# Antibody recognition of a helical site on a plant glycosyl hydrolase family protein

A surface that mixes aromatic rings with charged side chains makes competing demands on a binder, which must shield the rings from water while leaving the charges solvated or paired. The target, a glycosyl hydrolase family protein from rosids, presents such a surface across its helices and adjoining loops. The binder is an antibody Fv. All structures and outcomes described here are computational predictions, and none comes from experiment.

Target sequence: MPILWKRTMLALLILSITPRKSDGELEQWCVADEQTPDDELQMALDWACGKGGADCSKIQVNQPCYLPNTVRDHASYAFNSYFQKFKHKGGSCYFKGAAIITELDPSHSSCQYEFHP

Starting Fv: VH: QVQLQESGPGLVKPSETLSLTCTVSGGSISSGYDDWGWIRQPPGKGLEWIGSIYFNGSIDYNPSLKSRVTISVDTSKNQFSLKMNSMTAADTAVYYCAREGFKRYSSSGGKPNEGLNYWGQGTLVTVSS VL: QSALTQPPSVSGAPGQRVAISCTGSSANIVDGPGLHWYQQLPRTAPKLLIYGNSNRPSGVPDRFSGSQSGTSASLVITGLQPEDEADYFCQSLDNSLQYDVFGTGTKVTVL

Co-folded model of the target and the binder:
Amino acid sequence: MPILWKRTMLALLILSITPRKSDGELEQWCVADEQTPDDELQMALDWACGKGGADCSKIQVNQPCYLPNTVRDHASYAFNSYFQKFKHKGGSCYFKGAAIITELDPSHSSCQYEFHP
Amino acid sequence: QVQLQESGPGLVKPSETLSLTCTVSGGSISSGYDDWGWIRQPPGKGLEWIGSIYFNGSIDYNPSLKSRVTISVDTSKNQFSLKMNSMTAADTAVYYCAREGFKRYSSSGGKPNEGLNYWGQGTLVTVSS
Amino acid sequence: QSALTQPPSVSGAPGQRVAISCTGSSANIVDGPGLHWYQQLPRTAPKLLIYGNSNRPSGVPDRFSGSQSGTSASLVITGLQPEDEADYFCQSLDNSLQYDVFGTGTKVTVL
């Protein structure tokens, strides 16, 4: 199997089995797309941490979401921070295709991804 | 190097609609990762942000102007535009288009914002009968 | 009301130091993406002078410097020159409402 197909199949499977909140509200996070190259992720990360108003303090050195120290993981966090802040104010998870919606909480280790109802 | 040029009528009658276009050269609106904005300055007064279209496709407007302003983009012409309805004498101003760029984000550096680093020359719009 | 307040004018002789304050709130100075400064020479478009509180774009002399402390930011011009006579505006993003705010503007006069 191509590695891209396995990543796509896993993402689709994760989305299909993600538990929902009991109040009927669909929990969604905005994360980096697995197929987007690092240089495009970097440009979108630049915008999210800048004008986008994402809380990029969490992906700074010695902060909870710094590790893994990759553009992809940092972009994922920043995209979600922007999305959660602005999803009810016209903000979206578009990022020129660099991001995708997931219903699976992407939090890991010390890194807690934001969710705003 | 990026250059911006405003175009549109210099005179608008009261209650009518202003329509301005900013033509971008030396850069790309559709393939770039920059934000594009409109700013105005009444004669002898300060700068007022009107609104911006962001890299991610969203648009924000100054809340005091939001009800009568529309910003749009024409990627085939590499242009973005401002429409402002119900013009009054208080809307007489120099109108600027501008670009905000971003430096590379660094997890050990500062914020990537670079401010409005390219401005058009401005175009005076007078609201008079 | 403008959320960023500047003194209407400051002045100095050639070679002197002048400082321009920009006072705002936690939402636009502390929590925002950093404060920017623009120089507007007579009858010209504004030009970016300082971004992100203290960074100079290429081509801006090092006699221009910026800083931020609390809800206040400052632009300092050392070695004041006649060509520095201009209007100066601070700018930030109001992080609570996602919109840009310009300061009230300061005219610098070179005596």
């Amino acid at each position: 199997m191509p590695i891209l197909w396995k990543r796509t199949m896993l993402a689709l499977l994760i989305l299909s089995i993600t538990p929902r909140k009991s109040d009927g509200e669909l929990e969604q996070w905005c994360v980096a797309d697995e197929q987007t190259p690092d240089d495009e992720l970097q440009m979108a990360l630049d915008w999210a941490c800048g004008k986008g108003g994402a809380d990029c303090s969490k992906i700074q050195v010695n902060q909870p979401c710094y590790l893994p120290n990759t553009v992809r993981d940092h972009a994922s966090y920043a995209f979600n921070s922007y999305f959660q802040k602005f999803k009810h104010k016209g903000g979206s998870c578009y990022f020129k295709g660099a991001a995708i919606i997931t219903e699976l909480d992407p939090s890991h280790s010390s890194c807690q991804y934001e969710f705003h109802p | 190097q990026v250059q911006l040029q405003e175009s549109g009528p210099g005179l608008v009658k009261p209650s009518e609609t202003l329509s301005l276009t900013c033509t971008v050269s030396g850069g790309s609106i559709s393939s770039g990762y920059d934000d594009w904005g409109w700013i105005r300055q009444p004669p002898g007064k300060g700068l007022e942000w009107i609104g911006s279209i962001y890299f991610n496709g969203s648009i924000d407007y100054n809340p005091s102007l939001k009800s009568r302003v529309t910003i749009s983009v024409d990627t085939s012409k590499n242009q973005f535009s401002l429409k402002m309805n119900s013009m009054t004498a208080a809307d007489t101003a120099v109108y600027y288009c501008a670009r905000e760029g971003f430096k590379r984000y660094s997890s050990s550096g500062g914020k990537p914002n670079e401010g409005l680093n390219y401005w058009g020359q401005g175009t005076l719009v007078t609201v008079s009968s | 009301q403008s959320a960023l307040t500047q003194p209407p004018s400051v002045s100095g002789a050639p070679g002197q130091r002048v400082a321009i304050s920009c006072t705002g709130s936690s939402a636009n100075i502390v929590d925002g993406p950093g404060l920017h400064w623009y120089q507007q020479l007579p009858r010209t478009a504004p030009k970016l002078l300082i971004y992100g509180n203290s960074n100079r774009p290429s081509g801006v002399p090092d006699r221009f410097s910026g800083s931020q402390s609390g809800t206040s930011a400052s632009l300092v011009i050392t070695g004041l020159q006649p060509e520095d006579e201009a209007d100066y505006f601070c700018q930030s993003l109001d992080n609570s409402l996602q919109y840009d705010v310009f300061g009230t503007g300061t005219k610098v006069t070179v005596l």

Residues are numbered sequentially along each chain rather than by an antibody convention. In the starting model, heavy-chain CDR-H1 and CDR-H2 gather around target Trp47 and Lys96, while CDR-H3 runs past target Asp46 and Gly50 towards Val61. Heavy-chain Glu100 and light-chain Asp100 form salt bridges with target Lys51. Each mutant is made from the running best, initially this Fv, and compared with it. Mutations are carried forward only where stated.

1. Heavy-chain p.Tyr33Lys in CDR-H1 and p.Phe55Ser in CDR-H2 together give a much lower predicted affinity. The original tyrosine rests on target Met43 and Ala44, and the phenylalanine lies among target Ala44, Trp47, Phe95 and Lys96. The mutant cannot be placed reliably on the target. Charged and small polar side chains probably cover this largely nonpolar patch poorly, although the share of each mutation is unresolved.

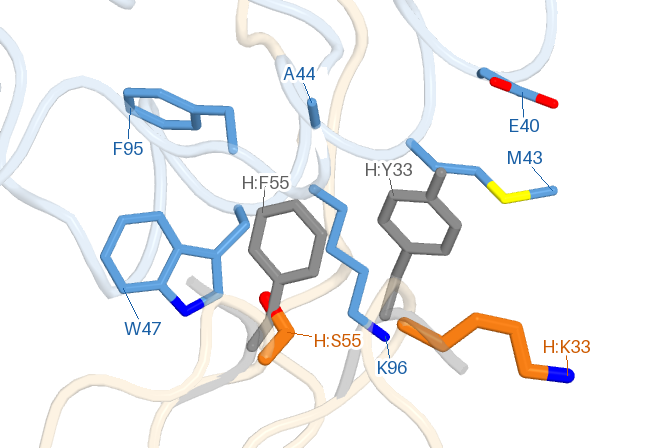
Heavy-chain p.Tyr33Lys and p.Phe55Ser are overlaid on the earlier pose near target Met43, Ala44, Trp47 and Phe95, with old side chains gray, new ones orange and target residues blue. In every panel, a dashed line is a polar contact in that particular model; the text counts only contacts that most of the models share.

2. With heavy-chain p.Glu100Thr and p.Ser108Leu, both in CDR-H3, predicted affinity is far lower. The glutamate pairs with target Lys51, whereas the serine only grazes target Gln60 and Val61. No dependable binding geometry emerges for the mutant. A short, neutral threonine cannot maintain the salt bridge, which is a plausible cause, but the bulkier leucine may also contribute.

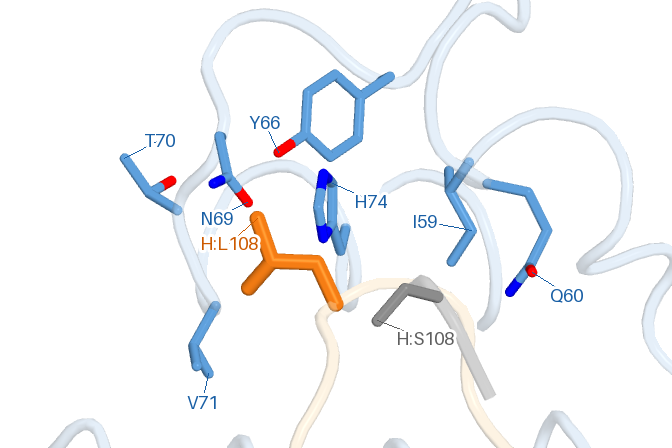
Heavy-chain p.Ser108Leu is overlaid on the earlier pose, with target Ile59, Gln60, Tyr66 and His74.

3. Combining heavy-chain p.Gly109Ala in CDR-H3 with light-chain p.Ser96Phe in CDR-L3 lowers predicted affinity sharply. In the running best, the glycine brushes target Gln60 and the serine backbone forms a hydrogen bond with target Lys89. The mutant's placement is too uncertain to assign contacts. Alanine may restrict the shape of its loop, or phenylalanine may crowd the edge of the interface, and this pair cannot distinguish the two.

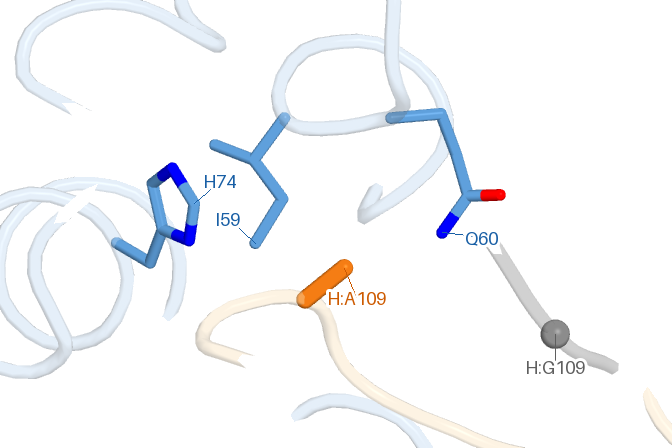
Heavy-chain p.Gly109Ala is superimposed on the earlier pose, with target Ile59, Gln60 and His74.

4. The mutant carrying heavy-chain p.Phe55Asp and p.Ser107Asp has a much lower predicted affinity. The serine, in CDR-H3, normally lies against target Tyr66 and uses its backbone to bond with target Gln60 and Val61. The other mutation replaces the ring beside target Trp47 and Phe95 with a carboxylate, which is costly to bury. That cost could explain why no convincing complex is obtained, though neither aspartate is tested alone.

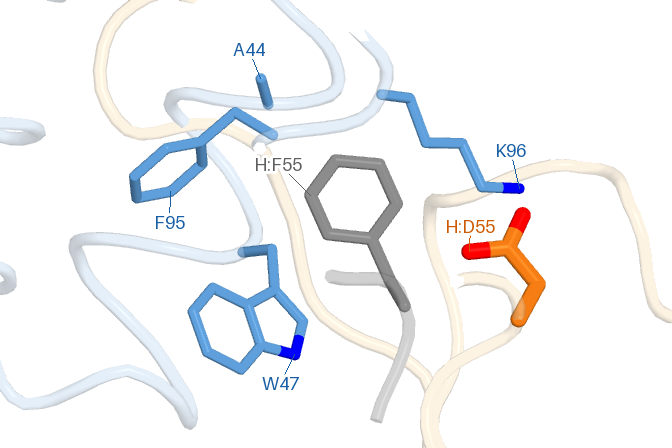
Heavy-chain p.Phe55Asp is laid onto the earlier pose among target Ala44, Trp47, Phe95 and Lys96.

5. When heavy-chain p.Phe55Arg is made alone, predicted affinity is again far lower. The aromatic contact with target Trp47 and its neighbours is removed, and no trustworthy arrangement replaces it. Arginine is large, so bulk alone seems insufficient, and its charge may be unwelcome near target Lys96. Together with the serine and aspartate mutants, this suggests that the position needs a nonpolar, probably aromatic, side chain.

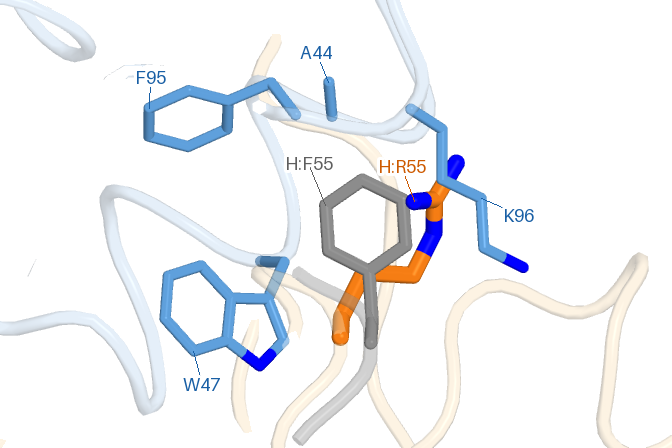
Heavy-chain p.Phe55Arg is overlaid on the earlier pose beside target Ala44, Trp47, Phe95 and Lys96.

6. Heavy-chain p.Pro112Ser in CDR-H3 and light-chain p.Leu93Asp in CDR-L3 leave predicted affinity essentially unchanged. Proline sits against target Asp46, Cys49 and Gly50; serine keeps the Asp46 contact and forms hydrogen bonds to the backbone of Asp46 and Gly50. The new aspartate lies along target Lys51, as leucine does, and adds a salt bridge. Heavy-chain Asn56 also reaches target Phe95. The new polar bonds may only repay the cost of removing water from the groups involved.

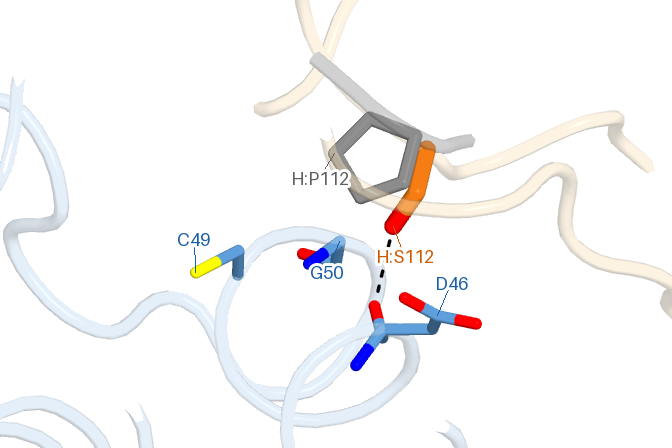
Heavy-chain p.Pro112Ser is shown with target Asp46, Cys49 and Gly50.

7. For heavy-chain p.Ser107Ala with p.Gly109Tyr, predicted affinity is probably lower. Alanine could in principle preserve the serine's backbone bonds to target Gln60 and Val61, but the modelled complex is too uncertain to show whether it does. Tyrosine puts a large ring where glycine only just meets target Gln60. A disturbed CDR-H3 conformation is therefore a tentative explanation.

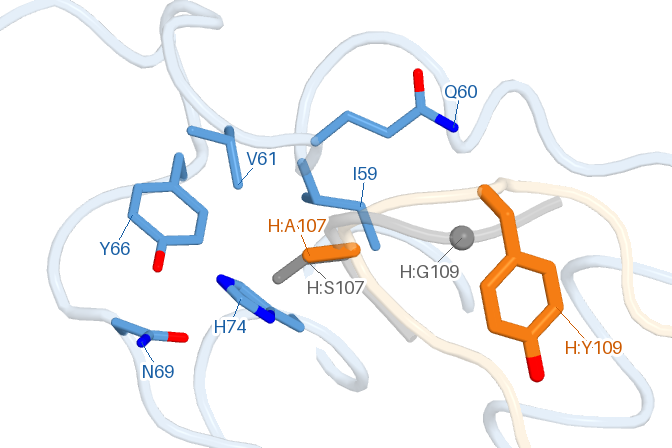
Heavy-chain p.Ser107Ala and p.Gly109Tyr appear with target Ile59, Gln60, Val61 and Tyr66.

8. After heavy-chain p.Asp35Gly in CDR-H1 and p.Lys103Pro in CDR-H3, predicted affinity stays about the same. Glycine gives up the aspartate's hydrogen bond and packing with target Trp47, while proline, like lysine, scarcely reaches target Asp46. Nearby contacts also lapse, including that of heavy-chain Phe55 with target Ala44. In exchange, heavy-chain Tyr33 and Glu100 settle against target Lys96 and Lys51, respectively. The bond to the tryptophan thus appears dispensable in this combination.

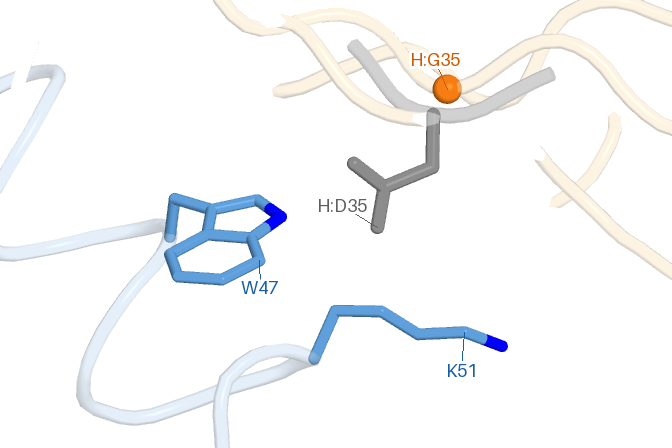
Heavy-chain p.Asp35Gly is drawn with target Trp47 and Lys51.

9. Heavy-chain p.Asn56Val in CDR-H2, paired with p.Tyr105Val in CDR-H3, makes little difference to predicted affinity. Heavy-chain Val56 loses the hydrogen bond to target Tyr82 but touches target Phe95 as well as Trp47. Heavy-chain Tyr105 lies across target Leu45, Asp46, Cys49, Cys56 and Ile59 and makes several hydrogen bonds, yet valine retains only the backbone bond to Asp46. The Fv shifts, bringing heavy-chain Phe102 and Arg104 onto target Met43 while losing some packing on Trp47. Compensation is possible, but the contacts do not readily explain why so extensive a loss is tolerated.

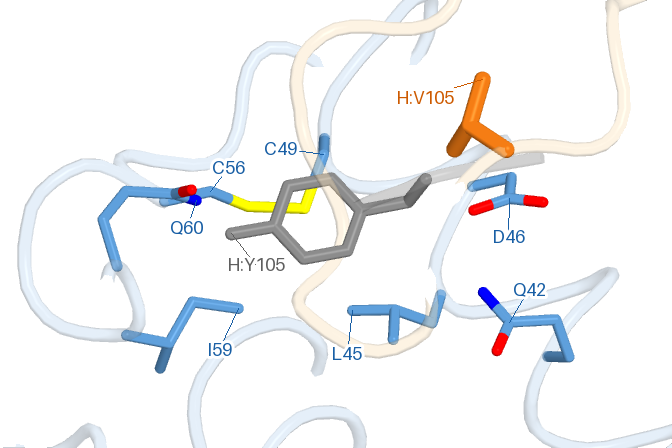
Heavy-chain p.Tyr105Val is shown among target Gln42, Asp46, Cys49, Cys56, Ile59 and Gln60.

10. The single CDR-H2 mutation heavy-chain p.Tyr54Lys results in lower predicted affinity. Tyrosine lies against both target Trp47 and Lys51, whereas the lysine mutant has no well-defined position on the target. The likely penalty is the loss of a flat surface beside the tryptophan, compounded by a positive charge next to the target's lysine.

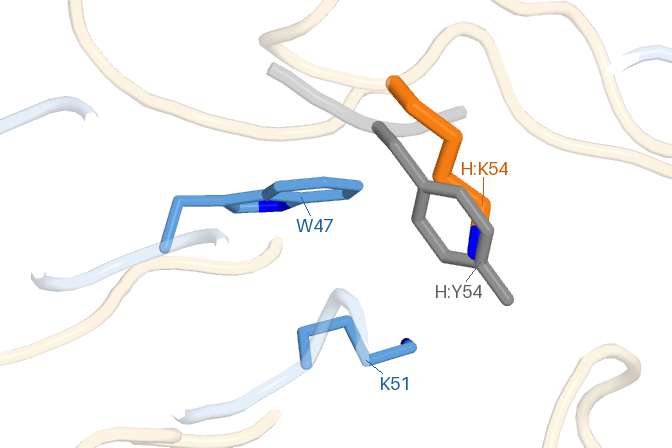
Heavy-chain p.Tyr54Lys appears beside target Trp47 and Lys51.

11. With heavy-chain p.Ser107Leu and light-chain p.Pro57Ala, predicted affinity is higher, and both mutations enter the running best. Leucine keeps the backbone pairing with target Val61 and exchanges the serine's contacts with target Gln60 and Tyr66 for packing against Ile59 and His74. Elsewhere, heavy-chain Ile29, Tyr33 and Asn56 gain contacts with target Lys96, Glu40 and Phe95, respectively, while heavy-chain Tyr105 loses packing against target Leu45 and Asp46. Light-chain position 57, in CDR-L2, has no persistent target contact before or after. Nonpolar burial by leucine is thus the likelier source of the gain, although no mutant isolates it.

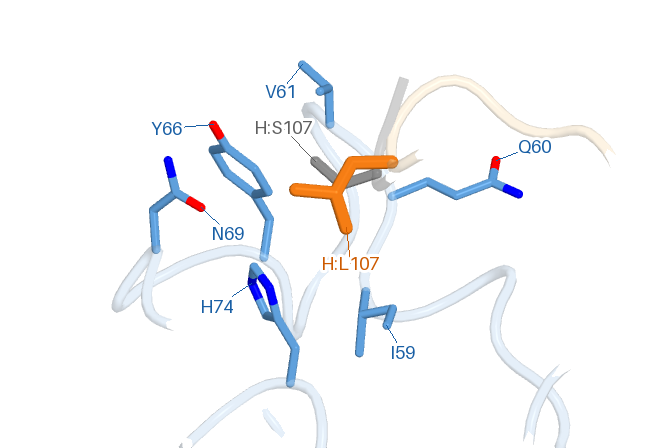
Heavy-chain p.Ser107Leu is drawn with target Ile59, Gln60, Val61, Tyr66 and His74.

12. Adding heavy-chain p.Gly109His to the new running best makes predicted affinity much lower. Histidine finds no lasting partner in place of glycine's glancing contact with target Gln60. Heavy-chain Tyr105 and Leu107 both lose target Ile59, and heavy-chain Tyr33 loses target Ala44. New contacts with target Asp46 and Lys51 evidently do not compensate. Glycine may allow the loop shape that seats its neighbours, a reading consistent with the alanine and tyrosine mutants.

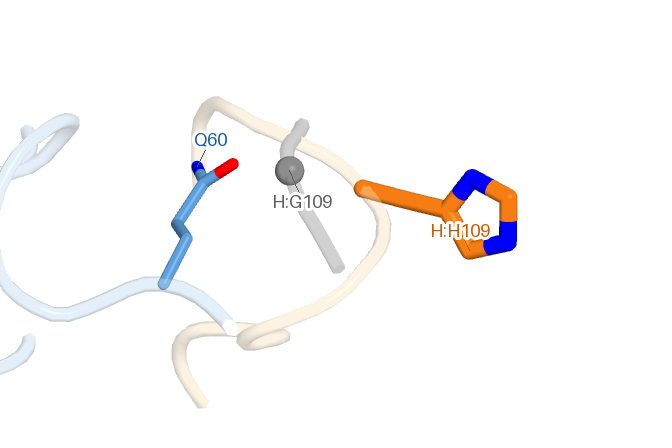
Heavy-chain p.Gly109His is shown with target Gln60.

13. Heavy-chain p.Pro112Leu yields a far lower predicted affinity. Proline fits closely against target Asp46, Cys49 and Gly50, and with leucine no credible binding mode is found. Because serine is tolerated here in mutant 6, albeit alongside another mutation, the constraint seems to be size: a longer, branched side chain may not fit so near the target's backbone.

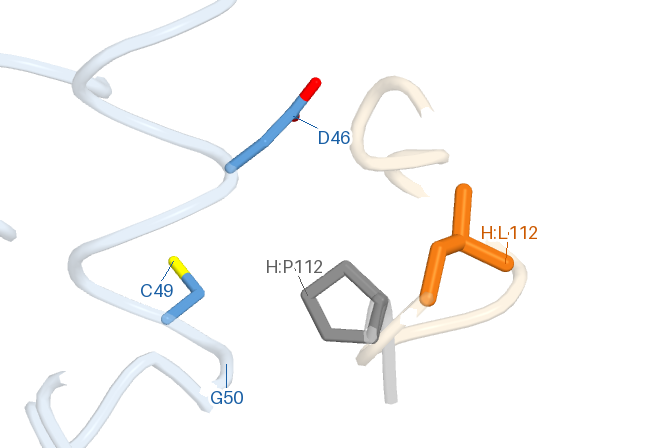
Heavy-chain p.Pro112Leu appears with target Asp46, Cys49 and Gly50.

14. For heavy-chain p.Lys111Tyr in CDR-H3, predicted affinity is higher, and the mutant becomes the running best. Lysine makes no sustained contact with the target, and tyrosine only skims target Cys49. So slight a contact hardly explains the gain. The ring may steady the loop, or removal of the charge may help, but both ideas are conjecture.

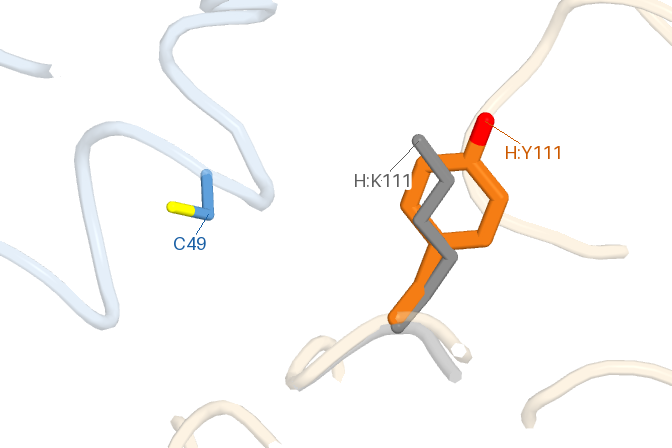
Heavy-chain p.Lys111Tyr is drawn with target Cys49.

The best design overall is mutant 14, which carries heavy-chain p.Ser107Leu and p.Lys111Tyr with light-chain p.Pro57Ala. Its predicted affinity is far higher than that of the starting Fv, and its interface is modelled with moderate confidence.

Final Fv: VH: QVQLQESGPGLVKPSETLSLTCTVSGGSISSGYDDWGWIRQPPGKGLEWIGSIYFNGSIDYNPSLKSRVTISVDTSKNQFSLKMNSMTAADTAVYYCAREGFKRYSLSGGYPNEGLNYWGQGTLVTVSS VL: QSALTQPPSVSGAPGQRVAISCTGSSANIVDGPGLHWYQQLPRTAPKLLIYGNSNRASGVPDRFSGSQSGTSASLVITGLQPEDEADYFCQSLDNSLQYDVFGTGTKVTVL

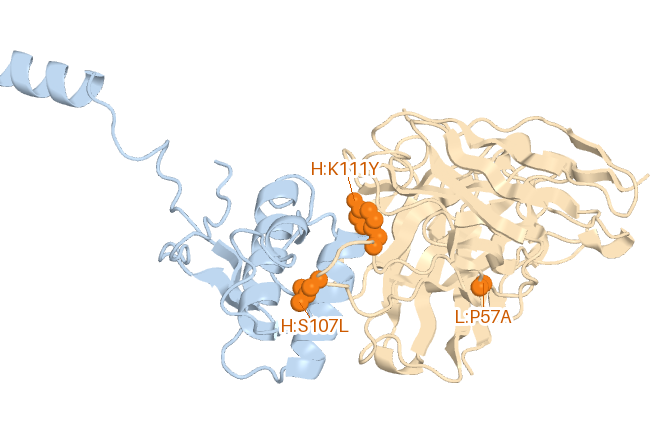
The final complex is shown with the target pale blue, the binder pale orange and the side chains that differ from the start as orange spheres.

The predictions favor a binder that covers target Trp47 and its surroundings with aromatic side chains at heavy-chain positions 54 and 55. Paired mutations give weaker support for keeping heavy-chain Tyr33 against target Met43 and Ala44, and heavy-chain Glu100 opposite target Lys51. In heavy-chain CDR-H3, the favored arrangement has leucine at 107, reaching target Ile59 and His74 while its backbone pairs with Val61, followed by glycine at 109, tyrosine at 111 and a compact residue at 112. Heavy-chain Asp35, Asn56 and Tyr105 appear replaceable in the combinations tested, and extra polar bonds do not necessarily raise predicted affinity. The changes to avoid are charged or small polar replacements for the rings around target Trp47, and added bulk at heavy-chain positions 109 and 112.